# A two-helix minibinder against an intradiol dioxygenase domain protein

The surface that the binder covers is built mostly from loops, rich in glycine, alanine and proline and interspersed with tyrosines. It belongs to an intradiol ring-cleavage dioxygenase domain-containing protein from Pseudomonadota, and the binder is a 63-residue minibinder with two helices. All structures and outcomes here are computed, with each judgement of binding drawn from a predicted complex and none from measurement.

Target: MAGLAVTVAAAALPLSARAGSSLPGHASPAVAAERGRGLAKPAACTPGTLAQTEGPYYTPSTPRRANLREPDSRGEPLILRGLVLTPDCRPLSGAVIDLWHCDERGRYDNEGFRYRGHQVADGAGAFRFETIRPGRYAGRTPHFHVKVQGGTTARLTTQLYFPDLPRNNAGDAIYRDELLLHLRREDDTWQARRRLESPLHETAVAAHRAPHHDGEDGR

Starting design: KKTQDEIQYEFLLELLREFVLILEDAIKKEKKHGSEGIYPEIKKEAKKKIKILEKQLKELESK

In silico complex, binder last:
């Protein structure tokens, strides 16, 4: 089961609805935190990494490895770095980040684990992959797929996009600006960075589901 | 057995169907509840996604 986060602003209900609690004079710690949220909330700590559909190509039980390139890999080298955070912007040490993407020609390896792997976030919540820029194929802008799971947090499933491809991005109905990587080129290697927040719980706000079970090639 | 393009095509068709249902529901609810509120924006966004999906599907058909 994967949800496309077609959370059109019109259909979304704010998670703060459960905070319809007491008047300010008797505020619990949770109510006091809510009253201060708009004033004290740092810009770098914006909860709600948007979830998106897993799509049809996820394969479970990926190897643990940072370097997804193989000796015969082609395409432009890229280092992906990021932080996994709790919904309140604390490092989520030990979170599993599971990455998969197509090759430089837009082809997914559905028989093995080429360009598939996971990492475990360190004490600062940091993770790192060495890989390539995924290619474009008809029907989708270039993207990474990720799953993120912390200990007691819900699993985040989403996609990450490239900011230097605005025409490709505009032609992809799944694309969202909120899911852009921060991208720089340093020497001959791309440097991509992203913060990922593991949600408190998964909500099926969008009415979309993936049509295929992951890892099954007996179609 | 299905190719990657066939799998992607079916996936995008399913997504298109979902947006068509969203559009139809928004039209119905706008008629019932008026044009104030969220349904005009839902309708606008669904139409945009449908147009994009139709182009994505056409691109796959021409491969």
């Amino acid at each position: 089961m994967a949800g496309l986060a077609v959370t059109v602003a019109a259909a979304a209900l704010p998670l703060s609805a459960r905070a319809g609690s007491s008047l300010p004079g008797h505020a619990s710690p949770a109510v006091a935190a809510e009253r201060g949220r708009g004033l004290a909330k740092p810009a770098a700590c914006t909860p709600g990494t948007l979830a998106q559909t897993e799509g049809p190509y996820y394969t479970p039980s990926t190897p643990r490895r940072a370097n997804l390139r193989e000796p015969d890999s082609r395409g432009e080298p890229l280092i992906l770095r990021g932080l996994v955070l709790t919904p309140d912007c604390r490092p989520l040490s030990g979170a599993v980040i599971d990455l998969w993407h197509c090759d430089e020609r837009g082809r997914y390896d559905n028989e093995g684990f080429r360009y598939r792997g996971h990492q475990v976030a360190d004490g600062a919540g940091a993770f790192r992959f060495e890989t390539i820029r995924p290619g474009r194929y008809a029907g989708r802008t270039p993207h990474f797929h990720v799953k993120v799971q912390g200990g007691t947090t819900a699993r985040l499933t989403t996609q990450l996009y490239f900011p230097d491809l605005p025409r490709n991005n505009a032609g992809d109905a799944i694309y969202r600006d909120e899911l852009l990587l921060h991208l720089r080129r340093e020497d001959d290697t791309w440097q991509a960075r992203r913060r990922l927040e593991s949600p408190l719980h998964e909500t099926a706000v969008a009415a979309h589901r993936a049509p295929h079970h992951d890892g099954e090639d007996g179609r | 057995k299905k190719t990657q393009d066939e799998i992607q095509y079916e996936f995008l068709l399913e997504l298109l169907r979902e947006f068509v249902l969203i559009l139809e529901d928004a039209i119905k609810k706008e008629k019932k509840h008026g044009s104030e509120g969220i349904y005009p924006e839902i309708k606008k966004e669904a139409k945009k996604k449908i147009k994009i999906l139709e182009k994505q599907l056409k691109e796959l058909e021409s491969k």

At the outset, binder helix 1 runs from the target's Y57 and Y108 towards H208 and P211, while helix 2 lies along the loops bearing A138 and A173. Each variant is made from, and compared with, the best design so far, called the template. Mutations always refer to the binder, and the residues they touch belong to the target.

## Contacts along the two helices

The first variant, I42L, alters a helix 2 residue that only grazes the target's V8. The modelled interface is essentially unchanged, and the template is retained. L42 finds no lasting partner, the pose shifts, and the binder's F11 loses contact with P56. Exchanging similar hydrophobic side chains at so marginal a contact seems to matter little.

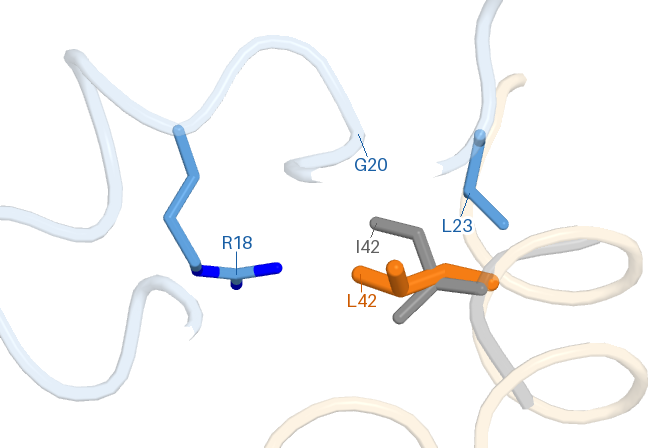
I42L near the target's R18, G20 and L23, with the old side chain in gray, the new one in orange and target residues in blue. In every panel, a dashed line is a polar contact in that particular model; the discussion ignores those that don't recur across predictions.

F11I, L12H and F19L come together in helix 1. F11 rests against T53, G55, P56, A210 and P211, whereas L12 brushes G139 and F19 has no regular partner. The modelled interaction gets weaker, and the binder can no longer be placed reliably. Loss of the broad aromatic ring is a plausible cause, although it is not tested alone.

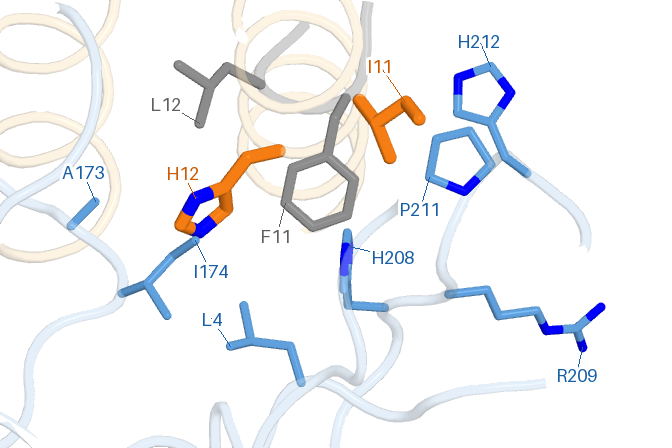
F11I and L12H, with the target's I174, H208, P211 and H212.

The next variant combines K2W, Q4K and Q56L. K2 makes no consistent contact, but Q4 lies against Y57, bonds to it through its own backbone, and hydrogen-bonds to the backbone of G106 and Y108. Q56, in helix 2, bonds to the backbone of G139 and A173 and also touches G171 and D172. The modelled interface deteriorates, leaving the pose uncertain. Both amides that engage target backbone are gone, and either loss could be responsible.

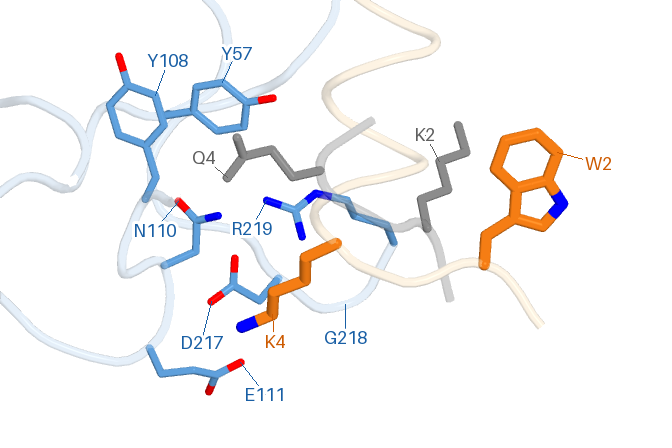
Q4K and K2W, with the target's Y57, Y108, N110 and E111.

## The Y57 and A173 loops

Q4L changes only the glutamine that links Y57 to the backbone of G106 and Y108. The modelled interaction becomes much weaker, and no dependable pose emerges. Leucine is similar in bulk but has no polar tip, which suggests that filling the space cannot replace the hydrogen bonds.

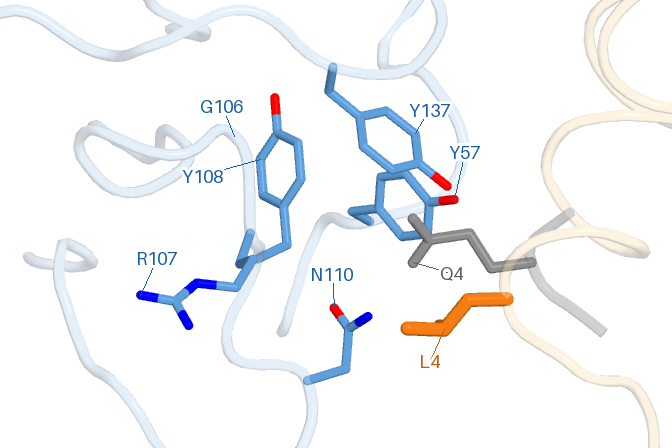
Q4L among the target's Y57, G106, R107 and Y108.

In helix 2, I52Y replaces an isoleucine that sits on G171, D172 and A173. Here the modelled interface deteriorates sharply, with no trustworthy placement of the binder. A long, rigid ring may not fit where a compact side chain lies close to the loop's backbone.

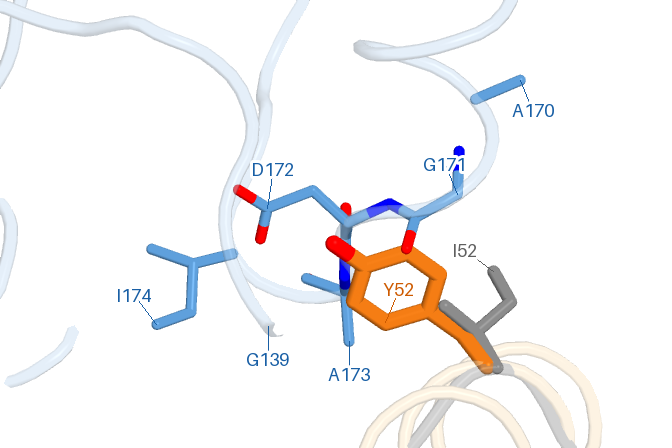
I52Y beside the target's G171, D172 and A173.

I7L, E14D and L53F alter residues that touch, respectively, P56 and Y57, P211, and A173. The result is a weaker modelled interaction and an unresolved pose. Each mutation keeps the chemical class while changing shape or length, so close fit may matter at one or more of these sites.

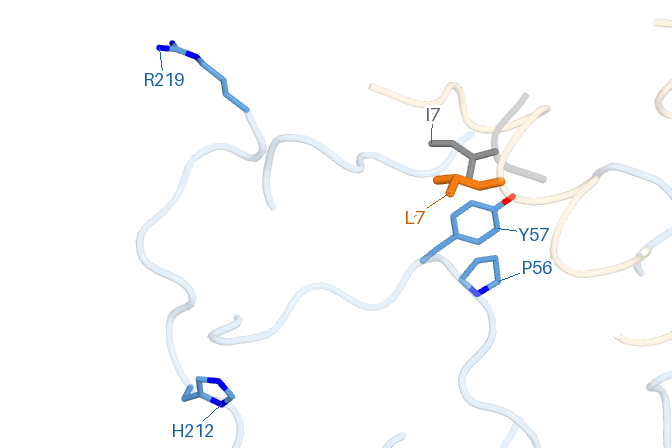
I7L with the target's P56, Y57 and H212.

L15I, F19V and L60E follow. L15 meets I174 and H208, F19 is free of steady contacts, and L60 covers A138. The modelled interface deteriorates greatly, and the binder's position is left in doubt. Two β-branched residues could strain helix 1, and glutamate puts a charge against a methyl group, but these effects cannot be separated.

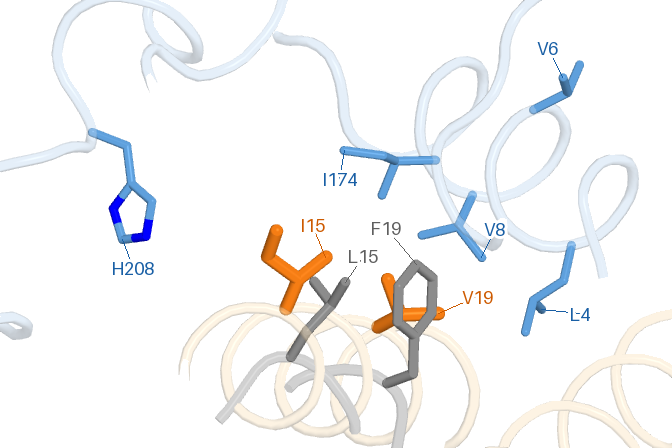
L15I and F19V, with the target's V6, V8, I174 and H208.

Another variant carries Q8E, E18Y and K49Y. Q8 leans on Y137 and E18 on H208, while K49 lies over A173 and hydrogen-bonds to its backbone. The modelled interaction is far weaker, without a credible pose. Tyrosine probably cannot reproduce the lysine's bond, though the new charge at position 8 or the ring at 18 may also contribute.

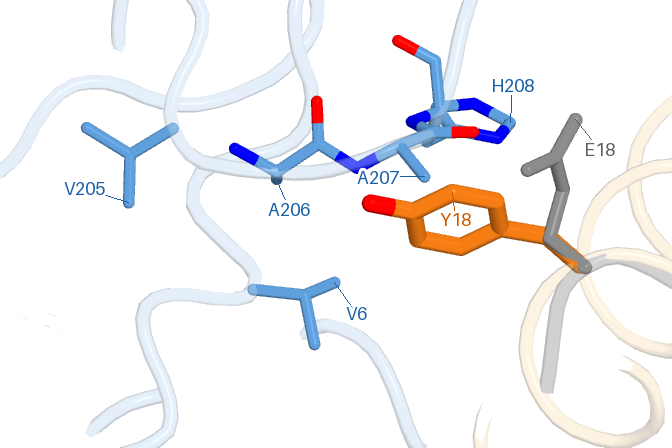
E18Y near the target's V6, A207 and H208.

Q8A, F11D and I52L change the residues facing Y137, the patch around P56 and P211, and the G171–A173 loop. A large deterioration of the modelled interface follows, and the complex is not predicted with confidence. Aspartate on a largely nonpolar patch is the most obvious mismatch, but the other two mutations may share the cost.

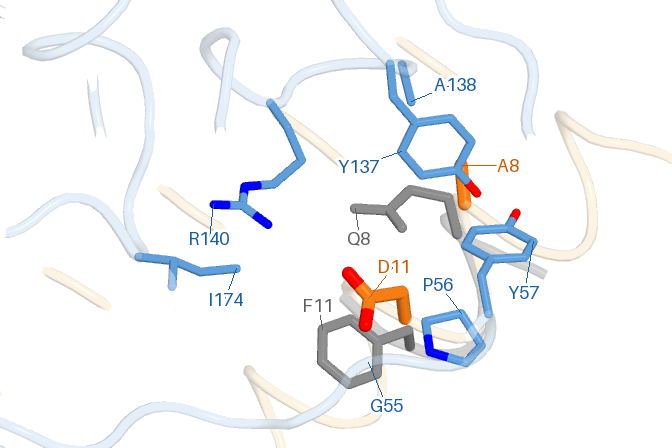
F11D and Q8A, with the target's G55, P56, Y57 and Y137.

Q4S puts a small hydroxyl side chain in place of the amide that bonds to G106 and Y108. The modelled interaction weakens severely, and the binder has no well-defined position. Serine can form hydrogen bonds, but it is presumably too short to reach this backbone.

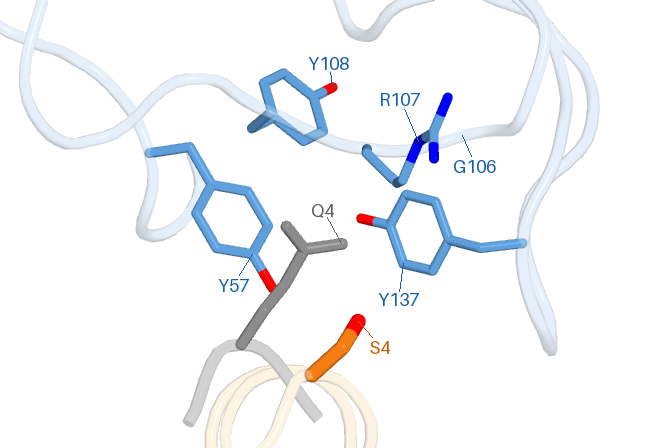
Q4S facing the target's Y57, G106 and Y108.

Q4H offers the same partners, Y57, G106 and Y108, a polar ring. The modelled interface deteriorates, less steeply than with leucine or serine, and the pose is again uncertain. Taken together, the substitutions suggest that this site needs both the reach of glutamine and the donor and acceptor geometry of its amide.

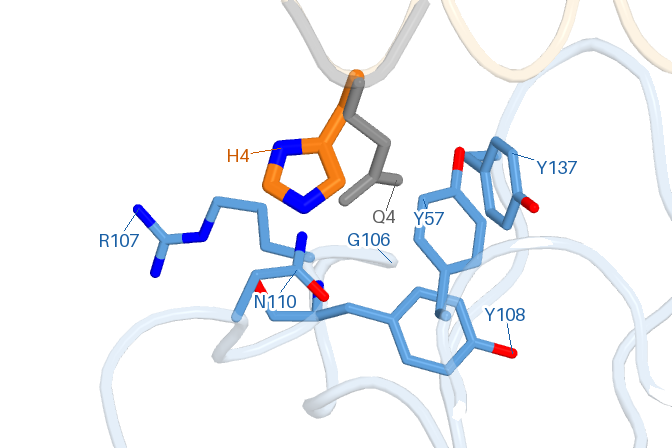
Q4H with the target's Y57, G106, R107 and Y108.

## The middle of helix 1 and the face of helix 2

E14M, E18A and K29Q all lie in helix 1, where E14 touches P211, E18 touches H208, and K29 has no persistent contact. The modelled interface improves, and this variant becomes the template. In a shifted pose, M14 meets A5 and H208, A18 meets A5 and V6, and Q29 remains unengaged. The binder's L15 and F19 both gain A9, and F19 also reaches L13, although F11 loses P56. Replacing two carboxylates with nonpolar groups probably lets helix 1 accommodate the target's hydrophobic N-terminal segment, though no single mutation can be credited.

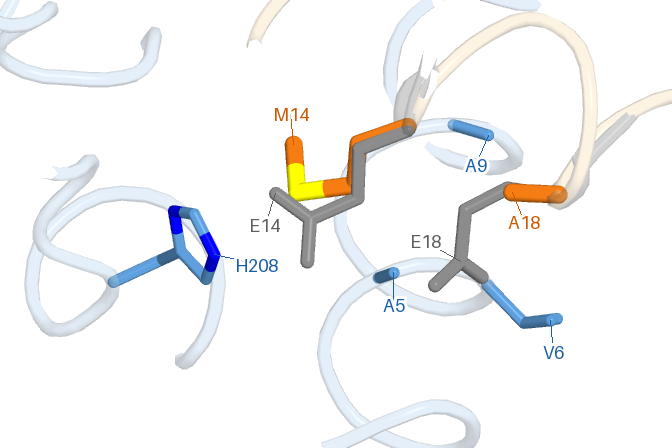
E18A and E14M with the target's A5, V6, A9 and H208.

On this template, K49F replaces the lysine that lies over A173 and bonds to its backbone. The modelled interaction gets much weaker, and no reliable pose is found. Phenylalanine cannot donate a hydrogen bond, and its ring may crowd the loop. The result is consistent with K49Y having contributed to the earlier decline.

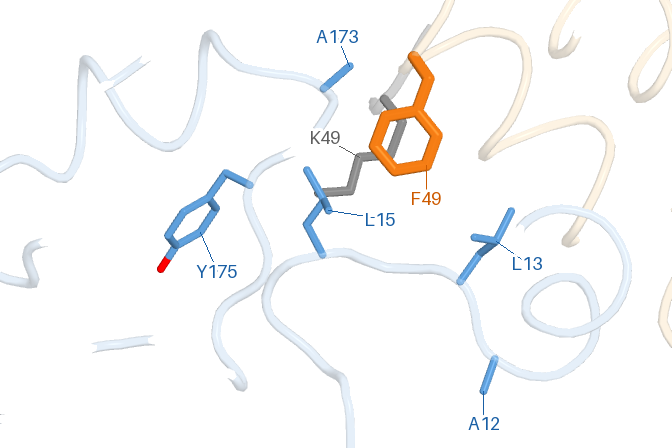
K49F near the target's A12, L13, A173 and Y175.

K1S, D25E and I38P are introduced together. K1 makes only glancing contact with E111 and D214, D25 has no stable partner, and I38, near the start of helix 2, rests on A17 and A19. The modelled interface improves greatly, and all three mutations pass into the template. S1 is unengaged, E25 skims S22 and L23, and P38 sits against S21.

Elsewhere, the binder's Q8 gains a hydrogen bond to the backbone of A138, and Q56 exchanges its backbone bond to A173 for one to G171. L15 loses A9, and I52 loses D172. Proline is often well suited to the first turn of a helix and may help seat the binder, but the contacts do not clearly explain a gain this large or assign it to one mutation.

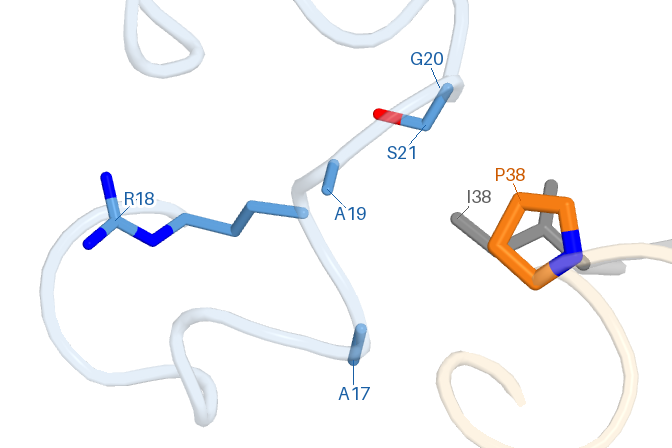
I38P beside the target's A17, A19, G20 and S21.

## The loops around A138 and G171

Q56N shortens, by one methylene, a side chain that now touches G139 and bonds to the backbone of G171. The modelled interaction gets stronger, and the mutation is carried forward. N56 keeps both contacts, and the binder's I52 regains D172. The shorter amide may let helix 2 settle closer to the loop while preserving the hydrogen bond.

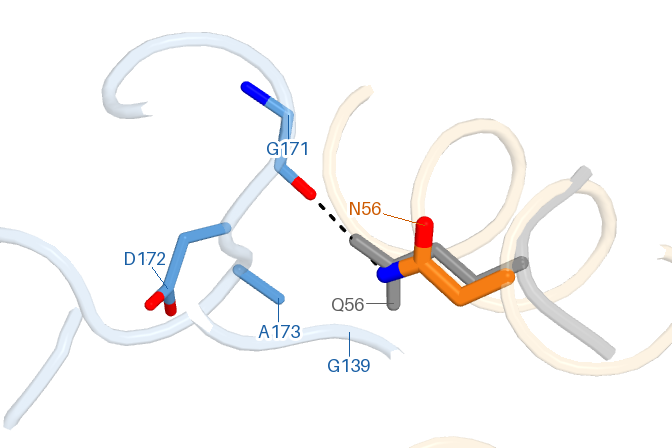
Q56N with the target's G139, G171, D172 and A173.

The next variant contains E6K, Q8I and E25K. E6 has no regular contact and E25 just reaches S22, while Q8 lies against Y137 and A138 and hydrogen-bonds to Y57 and the A138 backbone. The modelled interface deteriorates markedly, and the pose becomes uncertain. Isoleucine cannot make the glutamine's side-chain bonds, although the two charge reversals could also matter.

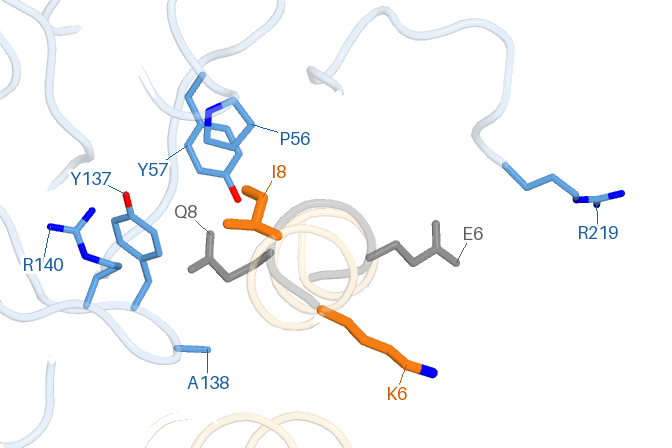
Q8I and E6K, with the target's Y57, Y137, A138 and R140.

Q8V, E10A and E45V change that same glutamine between Y57 and A138, a glutamate without steady contacts, and a glutamate lying on P14. The modelled interaction is far weaker, so the template stands. V8 of the binder keeps only Y137, A10 has no partner, and V45 touches L13 and P14. The binder's P38 gains A17, but F19 loses L13 and I52 loses D172. The missing hydrogen bonds at position 8 are a likely cause, in keeping with the decline of every variant that removes Q8, though none changes it alone.

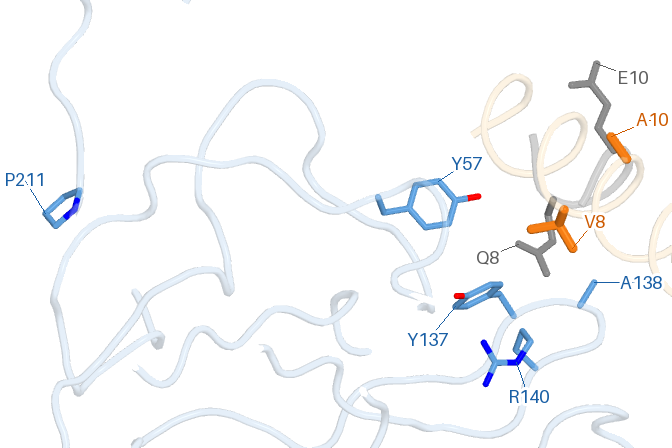
Q8V and E10A, with the target's Y57, Y137, A138 and P211.

## The interface as a whole

The best design overall is the Q56N variant, which also carries K1S, E14M, E18A, D25E, K29Q and I38P. Its interface is predicted with confidence, and its modelled interaction is far stronger than that of the starting design.

Final design: SKTQDEIQYEFLLMLLRAFVLILEEAIKQEKKHGSEGPYPEIKKEAKKKIKILEKNLKELESK

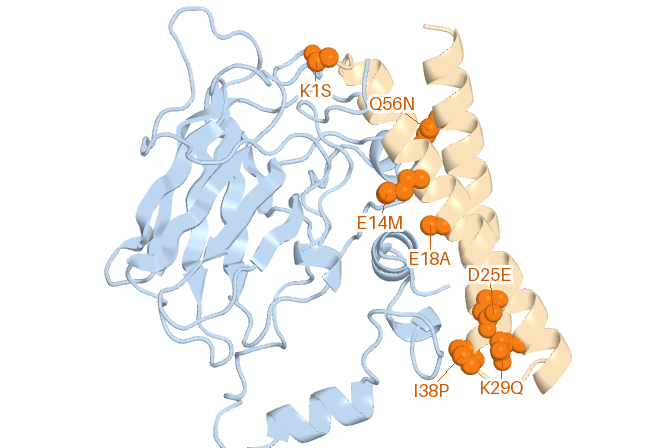
The final complex, with the target in pale blue, the binder in pale orange and side chains that differ from the start as orange spheres.

The predictions favor a binder that hydrogen-bonds to the target's loop backbone. Single mutations support glutamine at position 4 for G106 and Y108, lysine at 49 for A173, and asparagine at 56 for G171, with a compact isoleucine at 52 against the same loop. Combined mutations also point, less firmly, to glutamine at 8 for Y57 and A138, and to phenylalanine at 11 over P56 and A210.

Along the middle of helix 1, the models prefer a nonpolar face, with M14, A18, F19, L21 and I22 covering the target's A5, V6, A9 and L13. Proline at 38, beside S21, belongs to a favorable set of mutations whose separate effects are unknown. The predictions argue against replacing the amides at 4 and 8, placing aromatic rings at 49 or 52, and, more tentatively, putting carboxylates against the nonpolar patches.